# Nanobody design against prolyl aminopeptidase

Target, prolyl aminopeptidase: MAEVVTRDGVVEYTFVEGDVSLAPLVFVHGGTGSVATWNRFPRLLAARTGRRALLFSRLGNGFSSPLKAPRTSRYVHEEGQERLPELLDLLGVQRPVVVGHSDGGSMALLYASVRPVEAVVALGPHLYCEESTVRGVRAARTSFDAGGAFAKRVALVHANPRLVVQGWSDVWLSPEFGDWSIEGDVEVEAPVLLIQGDQDEYGSLRQLDAAERVLRGPVRREVIEGGGHYQHMAEEPERLVEIIGAFLAEHADSHAAGKAQV

Starting nanobody, numbered sequentially along the chain: QVQLVQSGGGLVQAGGSLRLSCAASVRTFSRYDMGWYRQAPGKQRELVADIIVDGTTSYADSGKGRFTISRDNAKNTVYLQMNRLKPEDTAVYYCHAVHVFELFGTAWGQGTQVTVSS

Co-folded model of the target and the binder:
């Protein structure tokens, strides 16, 4: 595990080895995620695609520096369009494949709206705040506050588990966030793969409908029958790995590397 | 999404017993840590007992020695046997599931009222 100093704090990260001539994968975790919460999924996808993979924990999550102030209603934009660009510039990552989960999927789409990408893979993304999203966030907050097995497992993957859960849930549960949407802010020409389980407890398939209405380039939609919000954490994620690998093979740019140098 | 359907509960005199049941609508029930929680009016929801996938149990002090959690993976069901009930045990009881691999894949049951009269 390595660290890099950004203007707002220290970010933990790691690279999975791969072919430097291919655009790297960049994994953007969800609201309660970290490097650790991806389980085996990034290594399997990196192996399937031959690509390098960057994993990192956003500030406030995992073992990255804590946030200096509470998250605001703009945090998804701030992460996708300010912090992620800075991080990737510092690490020399250009034109990546961005793989984002949940609000990290939202951040991936926002990043791709302001920076070149080879593709976006959005796993259960949010385009707008939905009643099912609020219910899911409230259920997770209740699970954490109750102090049982869930809270103990969350504490294994974060330096500041209470700040992670409270900071994320305080935003999504606020009345102000009920009108939150990125639909007007997504301007993506790159290929996008949208993946969602039809049993996703944090959002309906209307999230994918919203994404398809605003995306400008090639779009592929994959709905996983019986799948929930956290399919990438599954014990056997091979179907998800194959779906993504096949999509990237179809849309790969053979002369694009993650570091196009002059 | 996991759906949890609870049964049991009701009104009982102090010193009595109740057995709560919670049935899960999943094929992979054996992959879930299960727990029972309770919430009295004006209080936060608190752990009563849990049973993880390897069968290990733990209990909150308030019910230790009186309450027993168990699971039947063939029936996708977790139970809470409550003996020697006290008026202080009066609360809404909730079943909870946590997936061992999908860390944030959690679900709550609908709640069951337990009322213990003096």
């Amino acid at each position: 595990m390595a660290e890099v100093v950004t203007r707002d704090g220290v970010v933990e990260y790691t690279f999975v080895e791969g072919d430097v001539s291919l655009a790297p994968l960049v994994f953007v975790h969800g609201g309660t995620g970290s490097v650790a919460t991806w389980n085996r999924f990034p290594r399997l996808l990196a192996a399937r695609t031959g690509r390098r993979a960057l994993l990192f924990s956003r500030l406030g999550n995992g073992f990255s520096s804590p946030l200096k102030a509470p998250r605001t209603s703009r945090y998804v934009h701030e992460e996708g369009q300010e912090r992620l660009p800075e991080l990737l510039d510092l690490l020399g990552v250009q034109r990546p494949v961005v793989v984002g989960h949940s609000d990290g999927g939202s951040m991936a789409l926002l990043y791709a709206s302001v920076r070149p990408v080879e593709a976006v893979v959005a796993l259960g993304p949010h385009l707008y705040c939905e009643e099912s999203t609020v219910r899911g966030v409230r259920a997770a907050r209740t699970s954490f506050d109750a102090g049982g097995a869930f809270a103990k497992r969350v504490a294994l993957v974060h330096a500041n588990p209470r700040l992670v859960v409270q900071g994320w849930s305080d935003v999504w549960l606020s009345p102000e966030f009920g009108d939150w949407s990125i639909e007007g802010d997504v301007e993506v020409e790159a290929p996008v793969l949208l993946i969602q389980g039809d049993q996703d407890e944090y959002g309906s398939l209307r999230q994918l409908d919203a994404a398809e209405r605003v995306l400008r380039g090639p779009v592929r939609r994959e709905v996983i029958e019986g799948g929930g919000h956290y399919q990438h954490m599954a014990e056997e994620p091979e179907r998800l790995v194959e779906i993504i690998g096949a999509f990237l093979a179809e849309h790969a740019d053979s002369h694009a590397a993650g570091k196009a140098q002059v | 999404q996991v759906q949890l359907v609870q049964s049991g509960g009701g009104l009982v005199q102090a010193g009595g017993s109740l057995r709560l049941s919670c049935a899960a609508s999943v094929r992979t029930f054996s992959r879930y840590d299960m727990g029972w929680y309770r919430q009295a009016p004006g209080k936060q929801r608190e752990l009563v007992a849990d049973i993880i996938v390897d069968g290990t149990t733990s209990y909150a002090d308030s019910g230790k020695g009186r309450f027993t959690i168990s699971r039947d993976n063939a029936k996708n069901t977790v139970y809470l046997q409550m003996n020697r009930l006290k008026p202080e045990d009066t609360a809404v009881y909730y079943c909870h599931a946590v997936h061992v691999f999908e860390l944030f894949g959690t679900a709550w049951g609908q709640g069951t009222q337990v009322t213990v009269s003096s």

All structures and binding outcomes here are computational predictions, and none has been measured.

## Trial 1: D33H

What happens when histidine replaces the binder's CDR1 aspartate?

Result: The replacement is predicted to destabilize the complex greatly. D33 forms a salt bridge with target R153, which a mostly neutral histidine would probably lose, but the variant has no reliable pose to confirm this. The starting design remains the parent sequence, the best so far and the basis for the next trial.

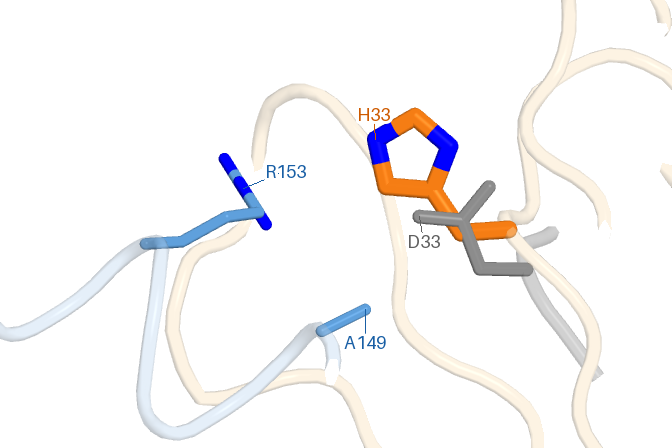
D33H beside target A149 and R153, with the old side chain gray, the new one orange and target residues blue. Here and below, any dashes link polar atoms that lie close in one sampled model; some don't hold up in repeat predictions, and the text doesn't count them.

## Trial 2: F104W

How does a larger aromatic ring fare at CDR3 position 104?

Result: The calculation disfavors it, so F104 stays. Phenylalanine nestles against target T32, T37, F150, V154, Y230 and M233. Tryptophan keeps these neighbors and adds a hydrogen bond to T32. The contacts do not explain the setback, though the larger ring may fit less comfortably.

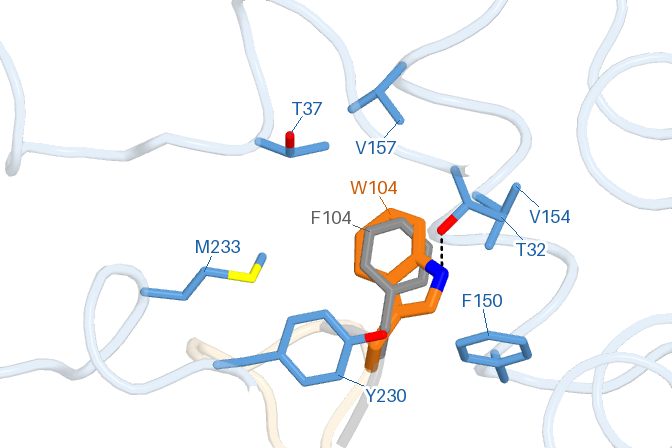
F104W among target T32, T37, F150, V154, V157, Y230 and M233.

## Trial 3: F101L and F104V

What if both CDR3 phenylalanines become smaller aliphatic residues?

Result: The pair is predicted to weaken binding and is dropped. In the parent sequence, F101 rests on target E235 and hydrogen-bonds to N39 through its backbone. The variant cannot be placed with confidence. Valine may underfill the space F104 occupies, but neither replacement is isolated here.

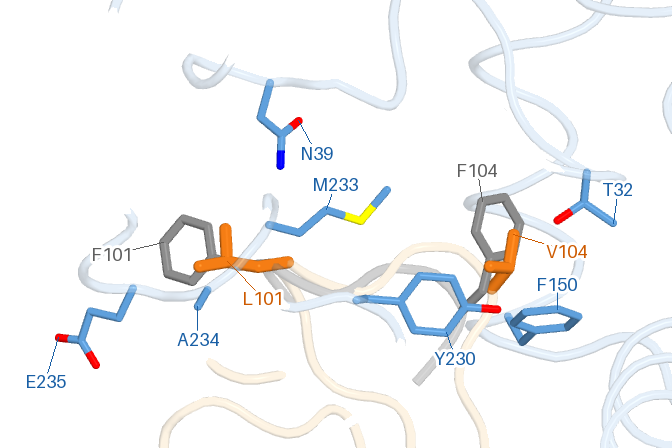
F101L and F104V near target N39, F150, Y230, M233 and E235.

## Trial 4: T106V

What follows from exchanging this CDR3 threonine's hydroxyl for a methyl group?

Result: T106V is predicted to stabilize the complex substantially, and the variant becomes the parent sequence. Threonine packs against target F150, while valine also engages A139 and S143. A nonpolar group of similar shape probably suits this helical surface because it leaves no hydroxyl to bury. Elsewhere, binder D50 gains a hydrogen bond to the backbone of target A149, and binder L103 trades target M233 for V154.

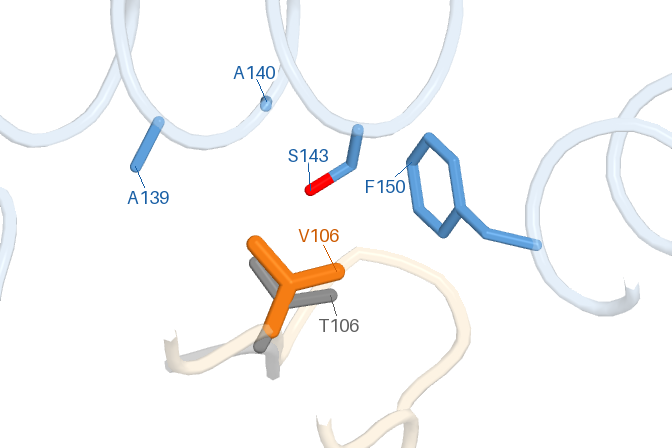
T106V beside target A139, A140, S143 and F150.

## Trial 5: R31K

Does it matter which positive residue occupies CDR1 position 31?

Result: Predicted binding is essentially unchanged, and R31 is retained. Both side chains form a salt bridge with target E235, suggesting that charge matters more than shape here. Binder V106 loses contact with target S143 at no evident cost.

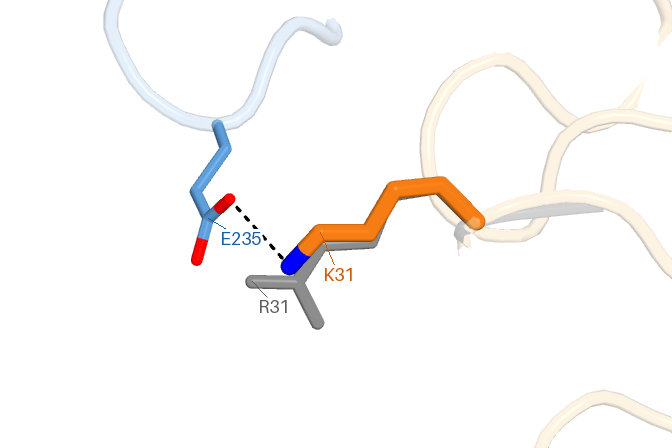
R31K beside target E235.

## Trial 6: F101L and E102Q

How does CDR3 respond to leucine at 101 with a neutral amide at 102?

Result: The calculation favors the pair, and both replacements enter the parent sequence. L101 preserves the backbone bond to target N39 and the packing on E235. Like glutamate, Q102 lies against target Y230 and M233. Binder R31 adds packing on target E235 and binder H96 on F150, while binder D33 loses its contact with A149.

Removing a negative charge near target E235 may help, although neither replacement can be credited alone. Leucine's presence here makes F104V the likelier liability in trial 3.

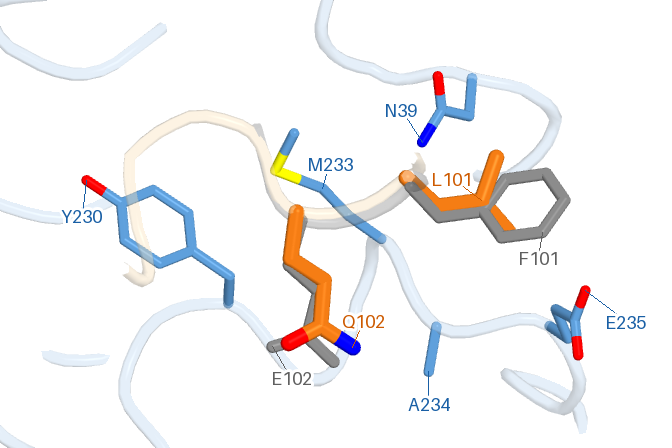
F101L and E102Q near target N39, Y230, M233, A234 and E235.

## Trial 7: S58N and G105N

What do asparagines at CDR2 position 58 and CDR3 position 105 do?

Result: Together they are predicted to destabilize the complex, so neither is kept. Binder S58 has no consistent target contact, and N58 only grazes K152. N105 brushes target E201 and Y230, as glycine does, while binder H96 loses its packing on target F150.

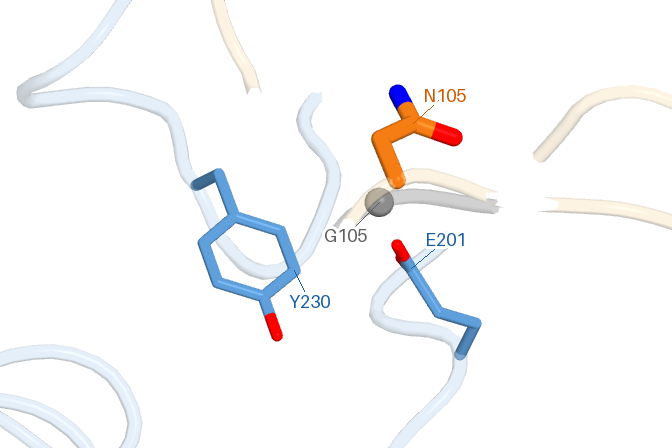
G105N beside target E201 and Y230.

## Trial 8: M34L and G105N

What if G105N is paired with a leucine in CDR1?

Result: This combination is disfavored by the calculation and set aside. Neither methionine nor leucine at 34 contacts the target consistently, and N105 remains peripheral. Binder D33 regains target A149, but H96 again loses target F150. Suspicion falls on G105N, which this trial shares with the previous one.

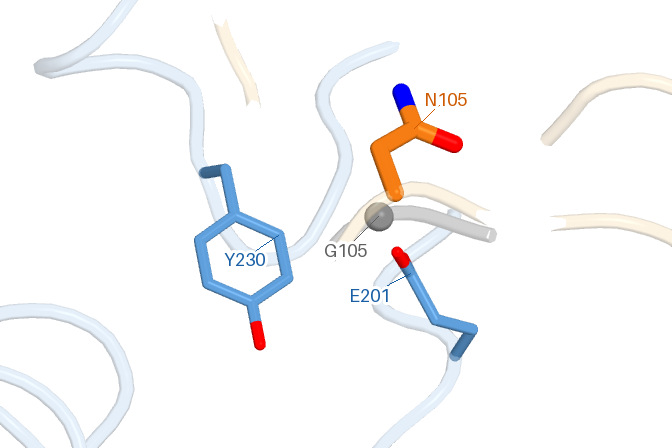
G105N near target E201 and Y230.

## Trial 9: V53T and S58N

What is the effect of two polar replacements in CDR2?

Result: The calculation finds little difference, and the parent sequence stands. Valine and threonine at 53 both skim target R153, and N58 just reaches K152. Binder Q1 loses contact with target E201. Both CDR2 positions seem too peripheral for these modest changes to matter.

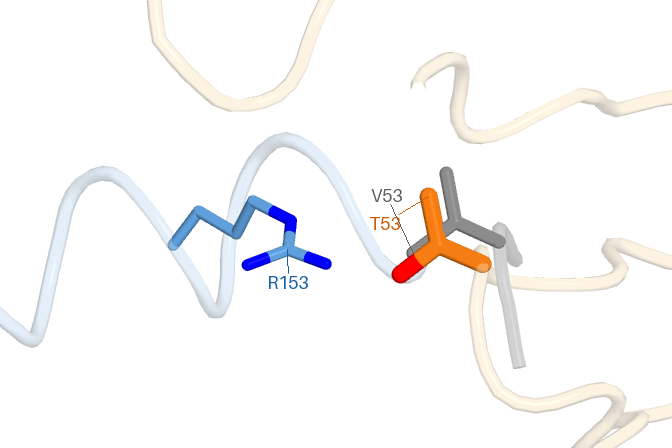
V53T beside target R153.

## Trial 10: G105N

What does asparagine at 105 do by itself?

Result: G105N alone is predicted to weaken binding, so glycine stays. The light contacts with target E201 and Y230 persist, but binder R31 loses packing on target E235 and binder H96 on F150. Glycine may permit a backbone shape that seats the rest of CDR3. This replacement could account for the outcomes of trials 7 and 8.

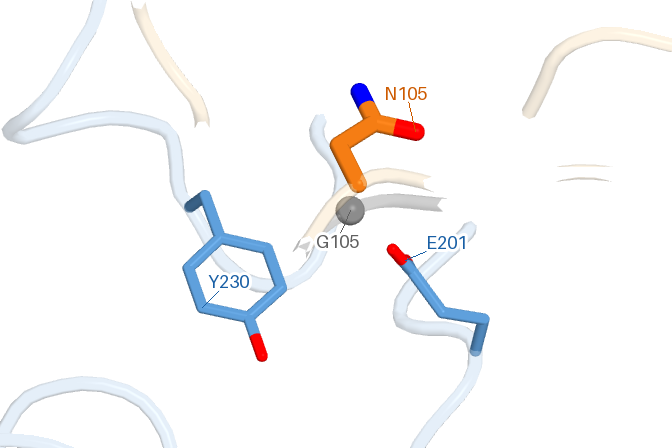
G105N with target E201 and Y230.

## Trial 11: I52L and G105N

How does G105N fare alongside an isoleucine-to-leucine replacement in CDR2?

Result: The pair is strongly disfavored by the calculation and is not carried forward. Binder I52 lightly touches target A149 and R153, whereas leucine reaches only A149. N105 now packs against target Y230, yet binder H96 loses F150. The larger setback than with G105N alone suggests that I52L has its own cost.

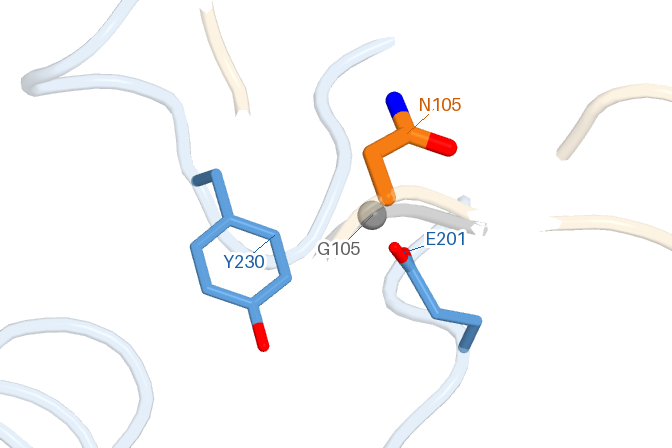
G105N next to target E201 and Y230.

## Trial 12: I52L

What does leucine at 52 do with G105 in place?

Result: I52L is predicted to weaken binding sharply, and isoleucine is retained. Again the faint contact with target R153 disappears, which hardly explains so large an effect. Isoleucine's branching near the backbone may support the local fold or help position target R153 for its salt bridge with binder D33.

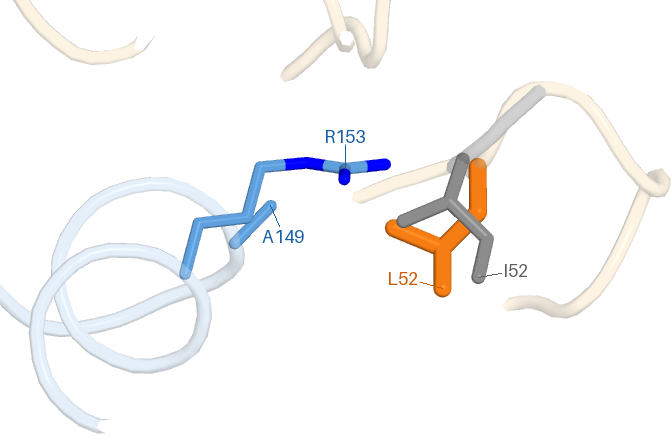
I52L beside target A149 and R153.

## Trial 13: G105T

How does threonine compare with glycine at 105?

Result: The replacement is predicted to destabilize the complex, leaving the parent sequence unchanged. Threonine also just brushes target E201 and Y230. Binder D33 and Q102 gain contacts with target A149 and A234, respectively, but binder R31 and H96 lose the same packing as with G105N. Both results suggest that a side chain here disturbs the loop.

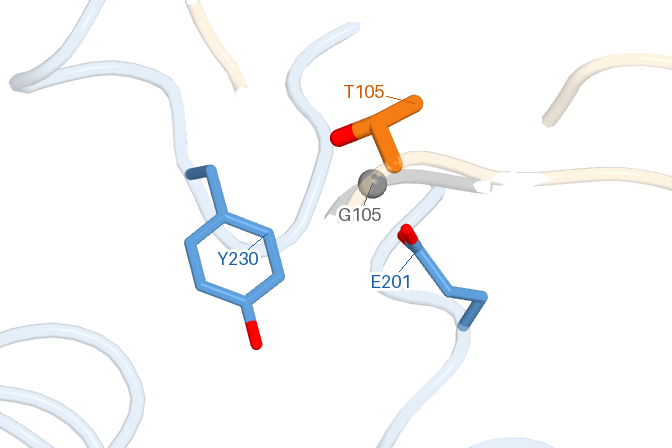
G105T beside target E201 and Y230.

## Trial 14: D33A and V98P

What happens with alanine at CDR1 position 33 and proline at CDR3 position 98?

Result: The calculation heavily disfavors the pair, and both are discarded. No dependable pose emerges. Alanine cannot form D33's salt bridge with target R153, and proline may distort the backbone where V98 meets target F150. Either or both could be responsible.

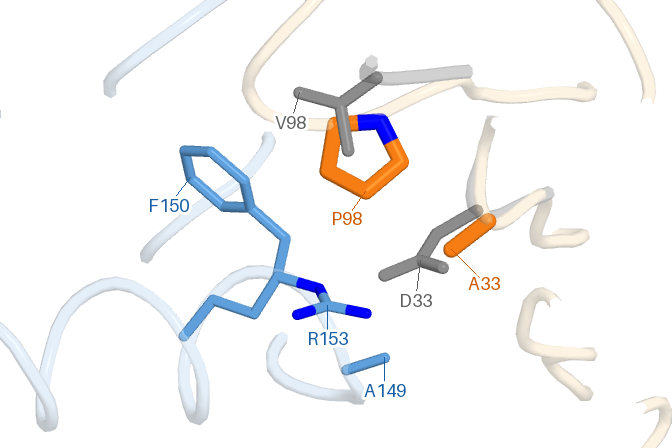
D33A and V98P, overlaid on the earlier design's pose, near target A149, F150 and R153.

## Trial 15: V53T

What does threonine at 53 contribute alone?

Result: Predicted binding stays about level, so V53 remains. Either residue makes only glancing contact with target R153. Unlike at binder position 106, the choice between methyl and hydroxyl seems unimportant here, probably because little surface is buried against the target.

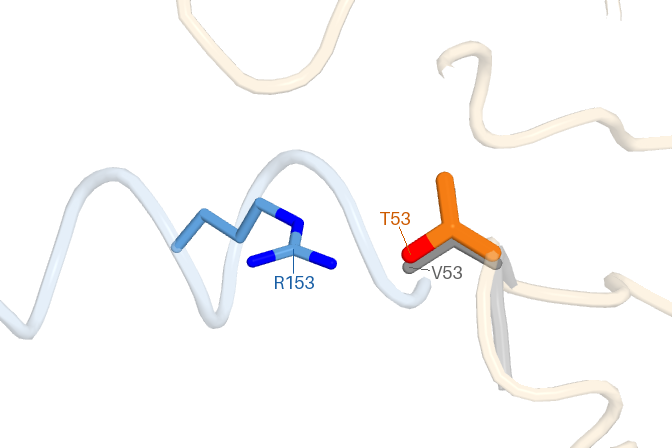
V53T near target R153.

## Trial 16: S58N

What does asparagine at 58 contribute alone?

Result: S58N is neither favored nor disfavored by the calculation, and serine stays. As in trial 9, N58 grazes target K152 and binder Q1 loses target E201. The outcome supports G105N as the source of the setback in trial 7.

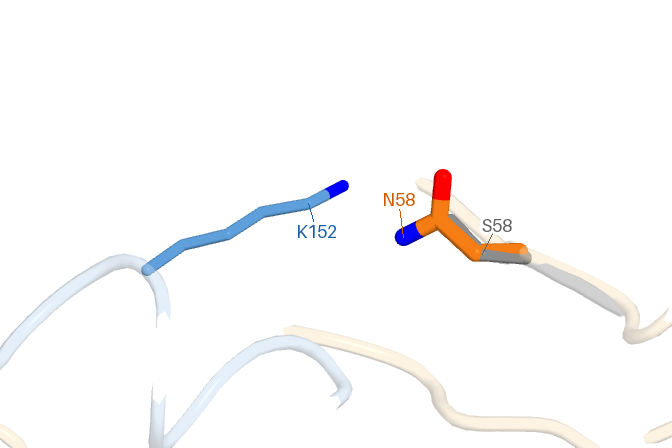
S58N beside target K152.

## Trial 17: L101I

What if the branch in CDR3 residue 101 moves closer to the backbone?

Result: A large weakening of binding is predicted, so leucine is kept. L101 hydrogen-bonds through its backbone to target N39 and packs on E235. Isoleucine loses both and meets target M233 instead. Binder H96 also loses target F150, while D33 regains A149. Branching at the first side-chain carbon, absent in both leucine and phenylalanine, may force the backbone out of its bonding position.

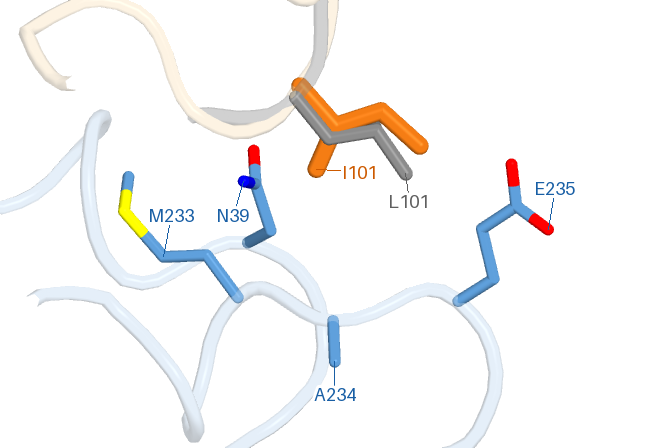
L101I among target N39, M233, A234 and E235.

## The final design

The best design comes from trial 6 and carries T106V, F101L and E102Q. It has a confidently modelled interface and is predicted to bind much more strongly than the starting nanobody.

Final sequence: QVQLVQSGGGLVQAGGSLRLSCAASVRTFSRYDMGWYRQAPGKQRELVADIIVDGTTSYADSGKGRFTISRDNAKNTVYLQMNRLKPEDTAVYYCHAVHVLQLFGVAWGQGTQVTVSS

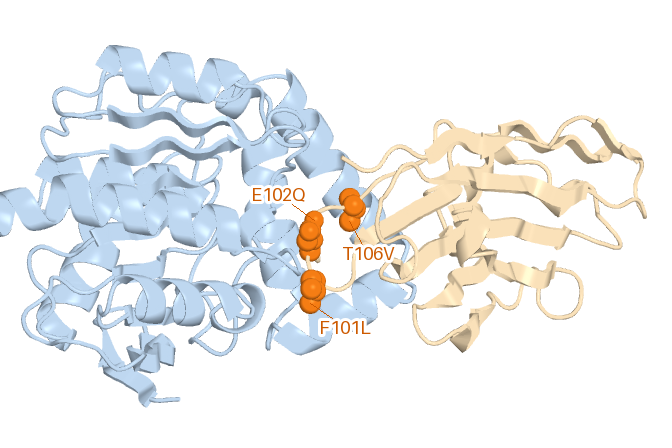
The final complex, with the target pale blue, the binder pale orange and side chains that differ from the start as orange spheres.

## What this target wants from a binder

The predictions favor nonpolar packing around target F150, supplied by binder V98, L103, F104 and V106 alongside H96. Valine is much preferred to threonine at 106, and phenylalanine to tryptophan at 104. Binder framework residues Y37, R45, L47 and W108 extend the interface along target A139 to G148, although no trial varies them.

Around this patch, the calculation favors aspartate at binder position 33 facing target R153, and accepts arginine or lysine at 31 facing target E235. It prefers leucine at 101, with its backbone bonded to target N39, paired with neutral glutamine at 102.

The predictions argue against removing the charge at binder position 33, adding a side chain at 105, or placing isoleucine at 101 or leucine at 52. Positions 53 and 58 tolerate the modest replacements tried. Light contact does not guarantee such freedom, however: binder I52 and G105 scarcely reach the target, yet every replacement tried at either is predicted to weaken binding.